# Nanobody variants against a MarR family regulator

The target is a DNA-binding MarR family transcriptional regulator from Actinomycetes.

Target sequence: MTTDEPIWLTPDEMRAWRALHAAVVVLPAALDVQLQRDAGFSHLEYLALAGLYEHPDHTLRLSDLAALIGIELSRVSHMVARLEKRGLVLRRPDPDDARCTNAVLTEQGQHQVTSAAPGHVATVRKLVFDGLDATALHELQKAADRIVAALSMTDLPLAPTIRKSLRPTE

Starting nanobody, numbered sequentially along the chain: QLQLVESGGGLVQAGGSLRLSCTASGSRAIMGWFRQGPGKEREFVAYIFVGSGITYYADSVKGRFTISRDNAKNTLYLQMNSLKSEDTAVYYCAARGFLFDPDDVWGKGTRVTVSS

Predicted complex (target, then binder):
């Protein structure tokens, strides 16, 4: 009876994997701490508010918002409900399909996210980009894009959300 | 396609004032002004968050320049007071996204010359 083994990671691949995994775990946690301290919301809440701010009329369907920030619809729905209780977002039925819900950024939400942006960008620059030369920056983008593309081709629960986020913005 | 057209540049004496305008066919989350002096790289001057109205300025222009926007006309302004010779540059209107849209849109520029 033969036993099928996986192709194990090489030593170089293991070192790269450990580095990637540490960054993926630690970086979001650090950004959460910075945003909670300075602006009073989580990193995912910041991304949601920023997405609404950038989109026309500061309005997105919850499903489009979920695709934009890379989390499942149920998580976005709960997050939007919490943001609404804080006066940062409103929920409204989609005028073209009453079964769909839109999130709308309030004037207070606009002020809060745009006030938070300079300090957050400074943190992202310090933690990620100031230490990268142009070659490293380009290779980071290539590697990240490849991983996201691979994720979109799976049958994992987030793959449909990822595929939606990859549609051309045109 | 978003189009930006600057106007209002010209020759002005040191200590004088000018108001630049940028007529836009639409808007982005952030609108702003950049400038490029003779033999220099393009540098940031001011920007405004379109929705909230929050503004930011380069240190070299704080207190002298004011950015503003007329939302109904899609027109961005830069009021330049107490002009100095070092303000001589081509001034560019720019529009950019906030977090997710990486593409910038630039106008062709308007020249400001400050003479003594």
């Amino acid at each position: 009876m033969t036993t099928d083994e996986p192709i194990w990671l090489t030593p170089d691949e293991m070192r790269a994997w450990r580095a990637l995994h540490a960054a993926v775990v630690v970086l979001p946690a650090a950004l959460d701490v910075q945003l909670q301290r300075d602006a009073g919301f989580s990193h995912l809440e910041y991304l949601a508010l920023a997405g609404l701010y950038e989109h026309p009329d500061h309005t997105l369907r919850l499903s489009d918002l979920a695709a934009l920030i890379g989390i499942e619809l149920s998580r976005v729905s709960h997050m939007v409900a919490r943001l609404e209780k804080r006066g940062l977002v409103l929920r409204r039925p989609d005028p073209d399909d009453a079964r769909c819900t839109n999130a709308v950024l309030t004037e207070q939400g606009q002020h809060q996210v745009t006030s938070a942006a300079p300090g957050h960008v400074a943190t992202v620059r310090k933690l990620v980009f100031d230490g990268l030369d142009a070659t490293a920056l380009h290779e980071l983008q290539k590697a990240a894009d490849r991983i996201v593309a691979a994720l979109s081709m799976t049958d994992l629960p987030l793959a449909p959300t990822i595929r939606k986020s990859l549609r051309p913005t045109e | 396609q978003l189009q930006l057209v600057e106007s209002g540049g010209g020759l002005v004496q040191a200590g004088g004032s000018l108001r630049l305008s940028c007529t836009a066919s639409g808007s982005r989350a952030i609108m702003g002004w950049f400038r490029q002096g003779p033999g220099k790289e393009r540098e940031f001057v001011a920007y405004i968050f379109v929705g909230s109205g929050i503004t930011y300025y380069a240190d070299s222009v704080k207190g002298r320049f004011t950015i503003s926007r007329d939302n109904a006309k899609n027109t961005l302004y830069l009021q330049m007071n107490s002009l100095k010779s070092e303000d001589t540059a081509v001034y560019y209107c720019a529009a950019r996204g906030f977090l997710f849209d990486p593409d910038d849109v630039w106008g062709k520029g308007t020249r400001v010359t400050v003479s003594s």

The structures and binding effects here are model predictions, so experiments might show something different.

## Binder residues 97–101 and target Glu54

The first variant is Phe98Met. In the starting binder, Phe98 rests against target Ala50, Tyr53, Glu54, Val113 and Ala117, and makes a backbone hydrogen bond to Glu54. The change is predicted to diminish binding. No reliable pose emerges, so it is only a guess that flexible methionine fills the site less well in this background. The starting design remains the current lead.

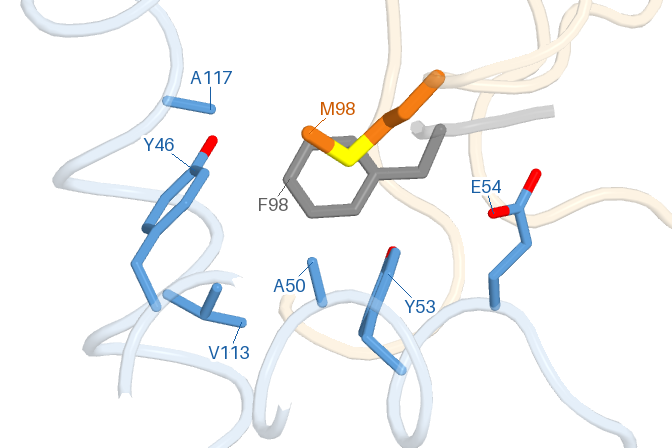
Phe98Met laid onto the earlier pose near target Tyr53 and Ala117, with the old side chain gray, the new one orange and target residues blue. Each close-up shows one of several predicted models, with close polar atoms joined by dashes; the text goes by what most predictions agree on, which may be fewer bonds.

Phe98His puts a smaller, more polar ring into the same site between target Tyr53 and Ala117. The result is a predicted loss. The binder's placement is uncertain, though burying histidine's nitrogens without hydrogen-bond partners could be costly.

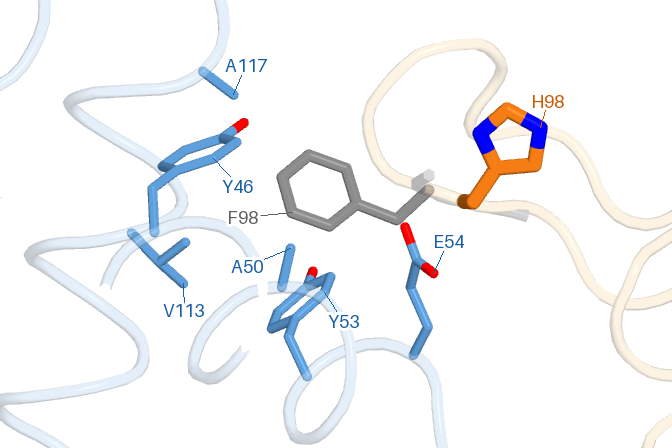
Phe98His beside target Ala50, Tyr53 and Ala117.

Next comes Phe100His+Asp101Pro. Binder Phe100 covers target Leu47, Ala50, Gly51 and Leu68, and both binder residues form backbone hydrogen bonds to target Glu54, whose negative charge lies near that of Asp101. This pair is predicted to diminish binding. Its new contacts are unclear. Histidine is less hydrophobic and proline has no backbone NH to donate, so either could outweigh any relief of charge repulsion.

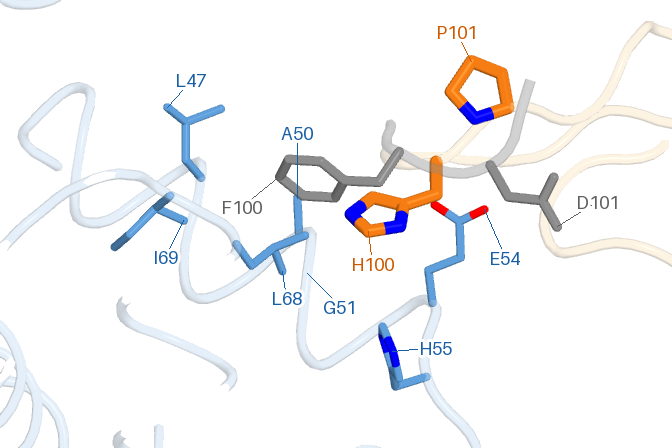
Phe100His+Asp101Pro with target Leu47, Glu54 and Leu68.

Phe98Asn+Phe100Val replaces both rings that meet target Ala50, one also reaching Tyr53 and the other Leu68. A predicted loss follows, with no dependable pose. Less hydrophobic surface is a plausible cause, but the two changes cannot be separated.

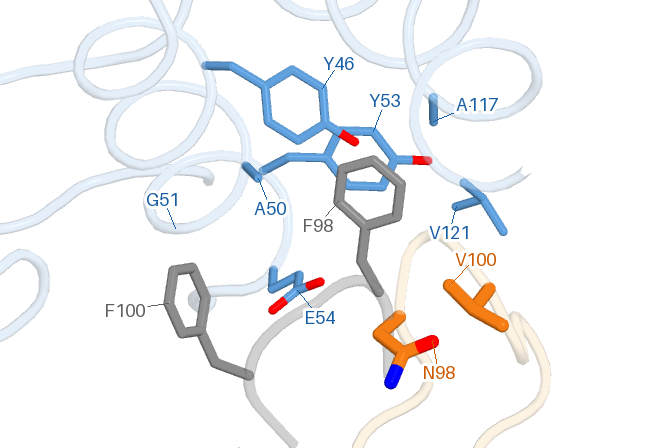
Phe98Asn+Phe100Val near target Ala50, Tyr53 and Glu54.

Arg28Lys+Phe98Met alters binder Arg28, which has no lasting target contact, along with the ring between target Tyr53 and Ala117. The combination is predicted to boost binding and becomes the current lead. Met98 keeps the ring's contacts except target Val113, binder Phe100 now also leans on target Glu54, and binder Asp101 no longer holds its charge close to that glutamate. Binder Ala29 loses its backbone hydrogen bond to target Tyr53. Since Phe98Met alone is a predicted loss, Lys28 makes the difference here. It has no lasting target contact either, so the contacts do not explain how.

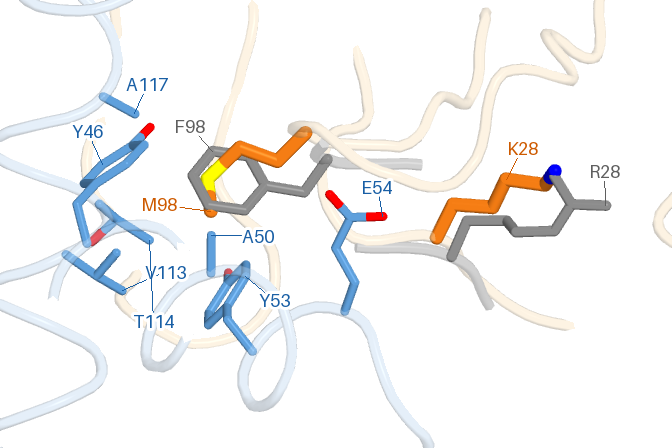
Arg28Lys+Phe98Met, shown with target Tyr53, Glu54 and Ala117.

In Gly97Arg+Asp101Tyr, the binder's original glycine just grazes target Glu54, while the aspartate makes a backbone hydrogen bond to it. The predicted loss is large, and the binder cannot be placed with confidence. Two bulky side chains may distort the loop, outweighing any attraction between arginine and the glutamate.

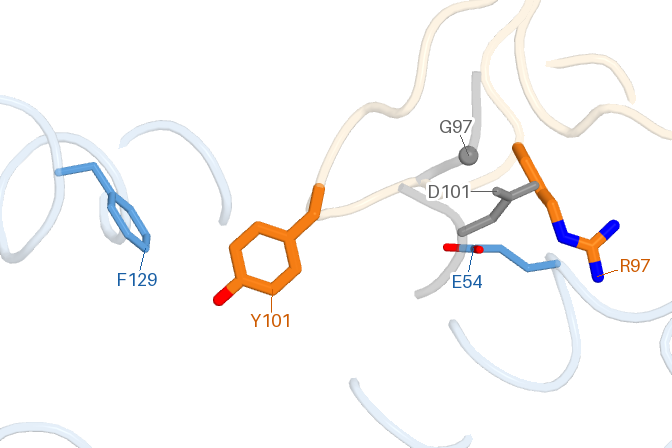
Gly97Arg+Asp101Tyr laid onto the earlier pose, with target Glu54 and Phe129.

## Around target Tyr53

Val50Thr changes a binder residue whose only contact is a backbone hydrogen bond to target Tyr53. It brings a predicted gain and joins Lys28 and Met98 in the current lead. Thr50 keeps that bond, and binder Ala29 regains its own to the same tyrosine. Threonine has valine's branched shape with a hydroxyl replacing one methyl, which may suit a position with no hydrophobic target contact and help neighboring loops settle.

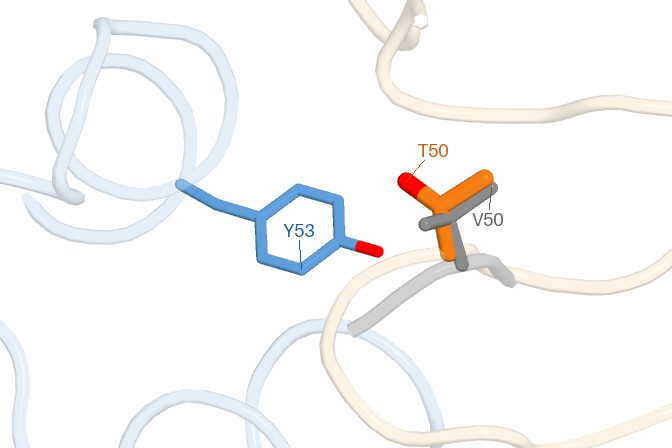
Val50Thr next to target Tyr53.

Phe49His+Met98Tyr changes two binder residues that share target Tyr53 and Ala117. Phe49 also touches target Thr114, and Met98 reaches target Ala50 and Glu54. The variant is predicted to diminish binding sharply. Without a trustworthy pose the cause is speculative, but both changes bring polar groups into a largely hydrophobic cluster.

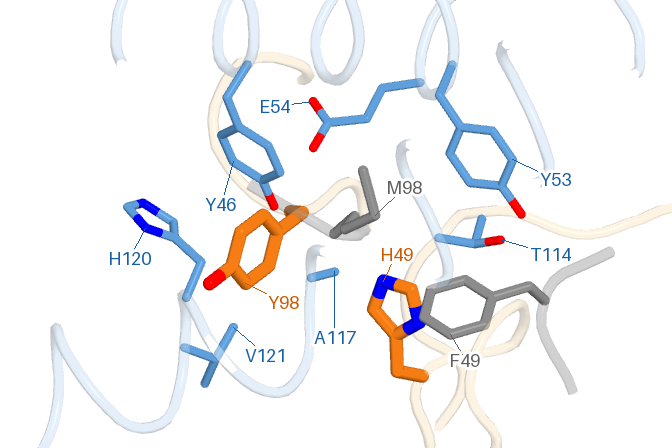
Phe49His+Met98Tyr among target Tyr53, Thr114 and Ala117.

Met98Phe restores the starting ring where methionine contacts target Ala50, Tyr53, Glu54 and Ala117. This is a predicted loss, so Met98 stays. The ring adds target Val113, but binder Phe100 loses its packing against target Leu47 and Glu54, and binder Asp101 again sits near the glutamate's charge. In this background, the larger residue seems to gain contact at its neighbors' expense.

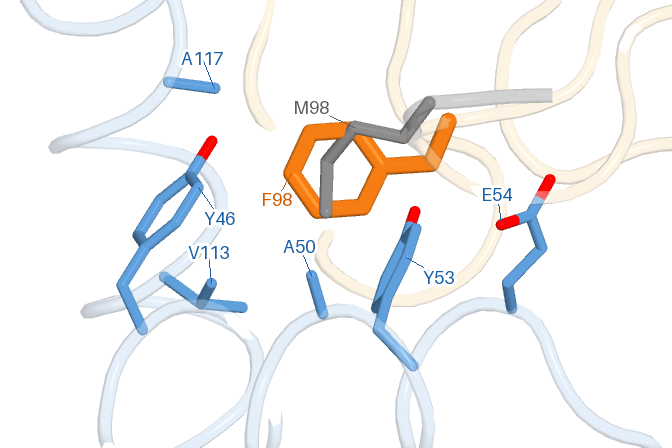
Met98Phe with target Tyr53, Glu54 and Val113.

## The target helix carrying Thr114

Ser52Tyr+Ile54Ala acts on binder Ser52, which touches and hydrogen-bonds to target Thr114, and binder Ile54, which lies across target His111, Thr114 and Ser115. Together the changes are predicted to diminish binding. Tyr52 contacts target Gln110 and His111 instead, hydrogen-bonding to the latter, while Ala54 only brushes Thr114. Binder Met98 trades target Ala117 for Val113, and binder Ala29 loses its bond to target Tyr53. The new contacts apparently fail to make up for a looser fit around Thr114.

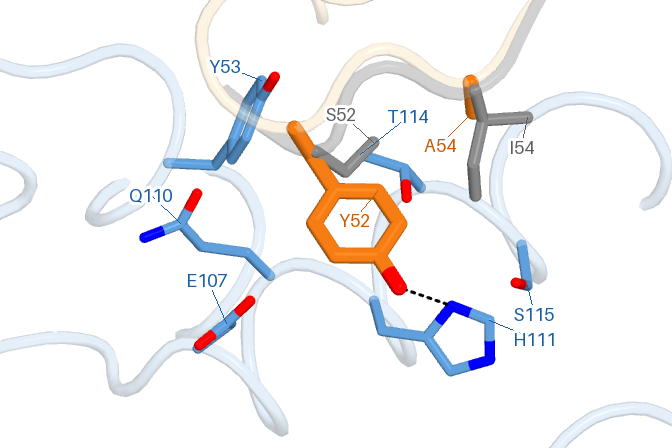
Ser52Tyr+Ile54Ala beside target Gln110, His111 and Thr114.

Phe49Leu+Ile54Arg replaces the ring touching target Tyr53, Thr114 and Ala117, plus the isoleucine spanning target His111, Thr114 and Ser115. The outcome is a large predicted loss. Leu49 reaches only Thr114, and Arg54 offers a hydrogen bond to Ser115 in place of the isoleucine's packing. A polar bond that competes with water is probably a poor trade for that nonpolar coverage, though either change could dominate.

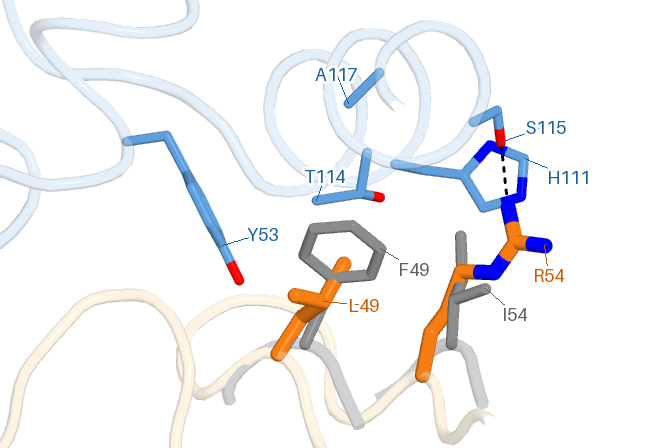
Phe49Leu+Ile54Arg with target Tyr53, Thr114 and Ser115.

## The target surface from Tyr46 to Leu68

Phe100Met+Asp101Lys changes the ring lying on target Leu47, Ala50, Gly51, Glu54 and Leu68, and reverses the charge next door. Both original residues make backbone hydrogen bonds to Glu54. The pair is predicted to diminish binding greatly and yields no clear pose. Lysine near a glutamate looks attractive on paper, but any benefit may be swamped by losing the ring or reshaping the loop.

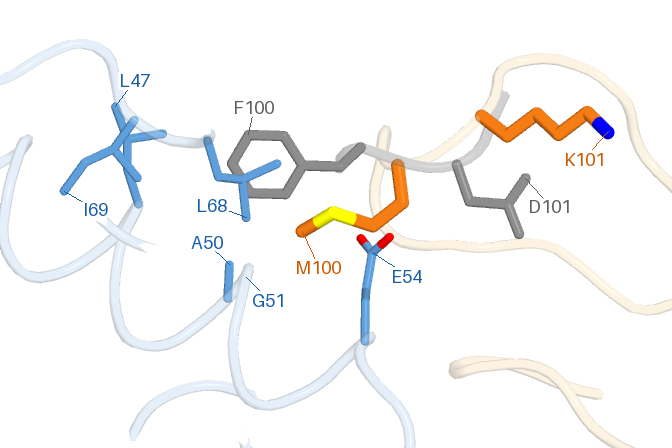
Phe100Met+Asp101Lys laid onto the earlier pose near target Leu47, Glu54 and Leu68.

Phe100Asn changes only the ring that spans target Leu47 and Leu68. Here the predicted loss is large. The bound arrangement is unresolved, but this variant isolates position 100, suggesting that a small polar amide cannot stand in for a broad hydrophobic face against those leucines.

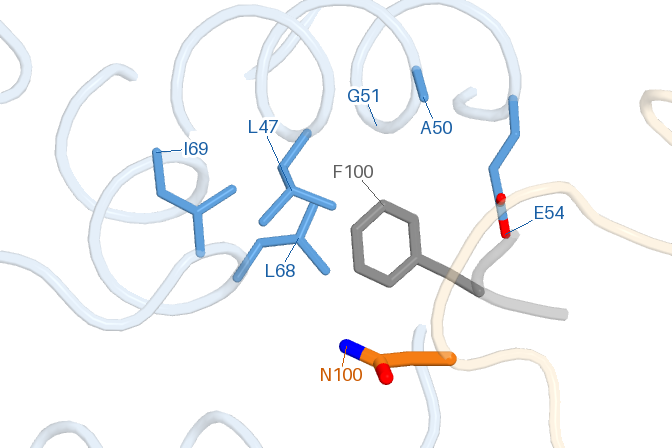
Phe100Asn facing target Leu47, Gly51 and Leu68.

With Leu99Asn, the outgoing binder leucine touches target Leu47 and Ala50 and has a backbone hydrogen bond to target Glu54. A steep predicted loss results, and the new contacts cannot be assigned. Asparagine is roughly leucine's shape, so polarity is the likelier problem.

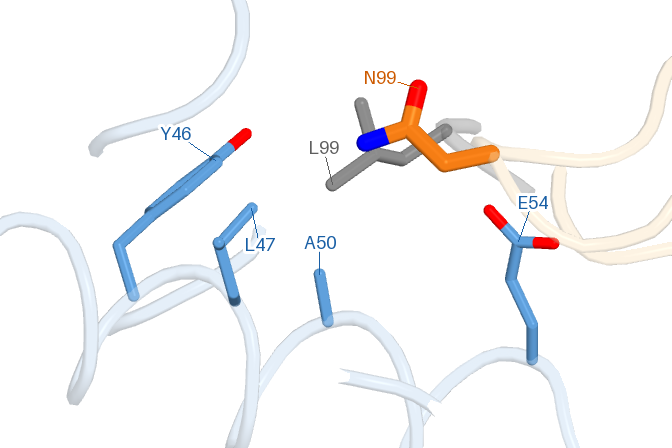
Leu99Asn laid onto the earlier pose beside target Tyr46, Leu47 and Ala50.

Ala29Phe enlarges a binder residue that sits against target Tyr53 and makes a backbone hydrogen bond to it. The change is predicted to diminish binding severely. No convincing pose is found; there may simply be no room for a ring so close to the tyrosine.

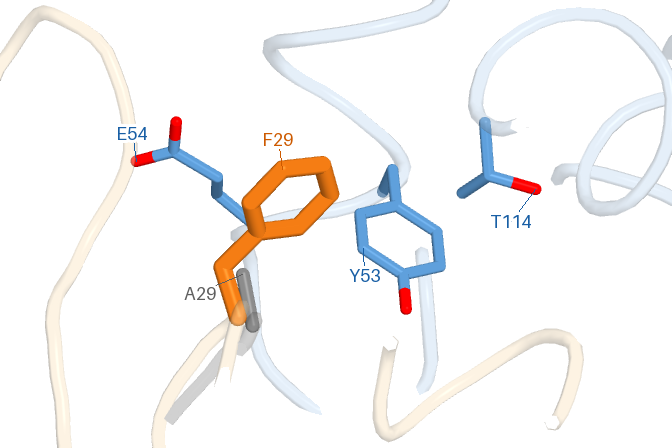
Ala29Phe laid onto the earlier pose near target Tyr53 and Glu54.

Met98Leu+Leu99Val alters adjacent binder residues: Met98 touches target Ala50, Tyr53, Glu54 and Ala117, while Leu99 touches target Leu47 and Ala50. The pair is predicted to boost binding and is carried into the current lead. Leu98 rests on target Ala50 and Glu54, Val99 on target Tyr46 and Ala50, and both keep their backbone hydrogen bonds to Glu54. Added contact does not explain the result. Compact, branched side chains may steady the loop, but neither change can be credited alone.

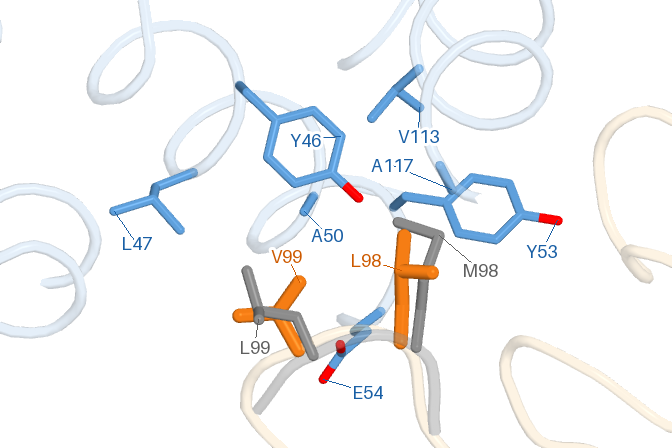
Met98Leu+Leu99Val with target Tyr46, Ala50 and Glu54.

## The interface as a whole

The best design overall is Arg28Lys+Val50Thr+Phe98Leu+Leu99Val. It represents a large predicted gain over the start, with moderate confidence in the modelled interface.

Final sequence: QLQLVESGGGLVQAGGSLRLSCTASGSKAIMGWFRQGPGKEREFVAYIFTGSGITYYADSVKGRFTISRDNAKNTLYLQMNSLKSEDTAVYYCAARGLVFDPDDVWGKGTRVTVSS

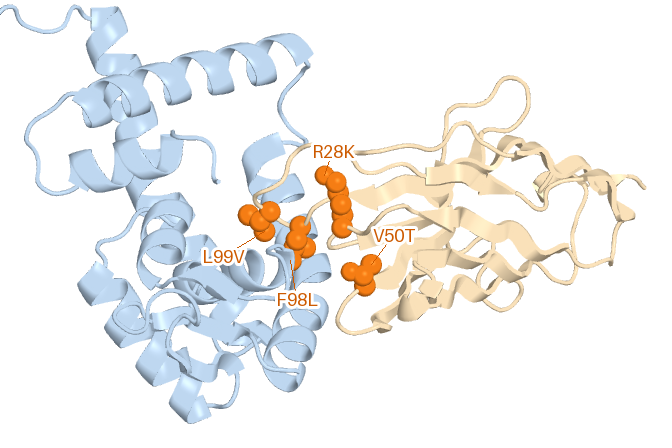
The final complex, with the target pale blue, the binder pale orange and side chains that differ from the start as orange spheres.

The predictions favor a binder that meets target Tyr53 and Glu54 with backbone hydrogen bonds and surrounds them with hydrophobic contact. Binder Ala29, Thr50 and Gly51 bond to the tyrosine, and binder residues 98–101 to the glutamate. In that loop, the preferred combination is leucine at 98, valine at 99 and phenylalanine at 100. Bigger is not necessarily better at 98, where the order of phenylalanine and methionine depends on the rest of the sequence.

Along target residues 111–118, the predictions favor keeping aromatic Phe49, small hydrogen-bonding Ser52 and hydrophobic Ile54 on the binder, although these are only changed in pairs. Binder Tyr56 touches target Pro118 and is untested. Elsewhere, alanine suits binder position 29, threonine suits 50, and lysine at 28 helps at least alongside Met98.

The predictions argue against polar side chains at binder positions 98–100 and a bulky ring at 29. Replacing binder Asp101 just because a target glutamate is nearby also deserves caution: every such variant is a predicted loss, though each carries a second change that may be responsible.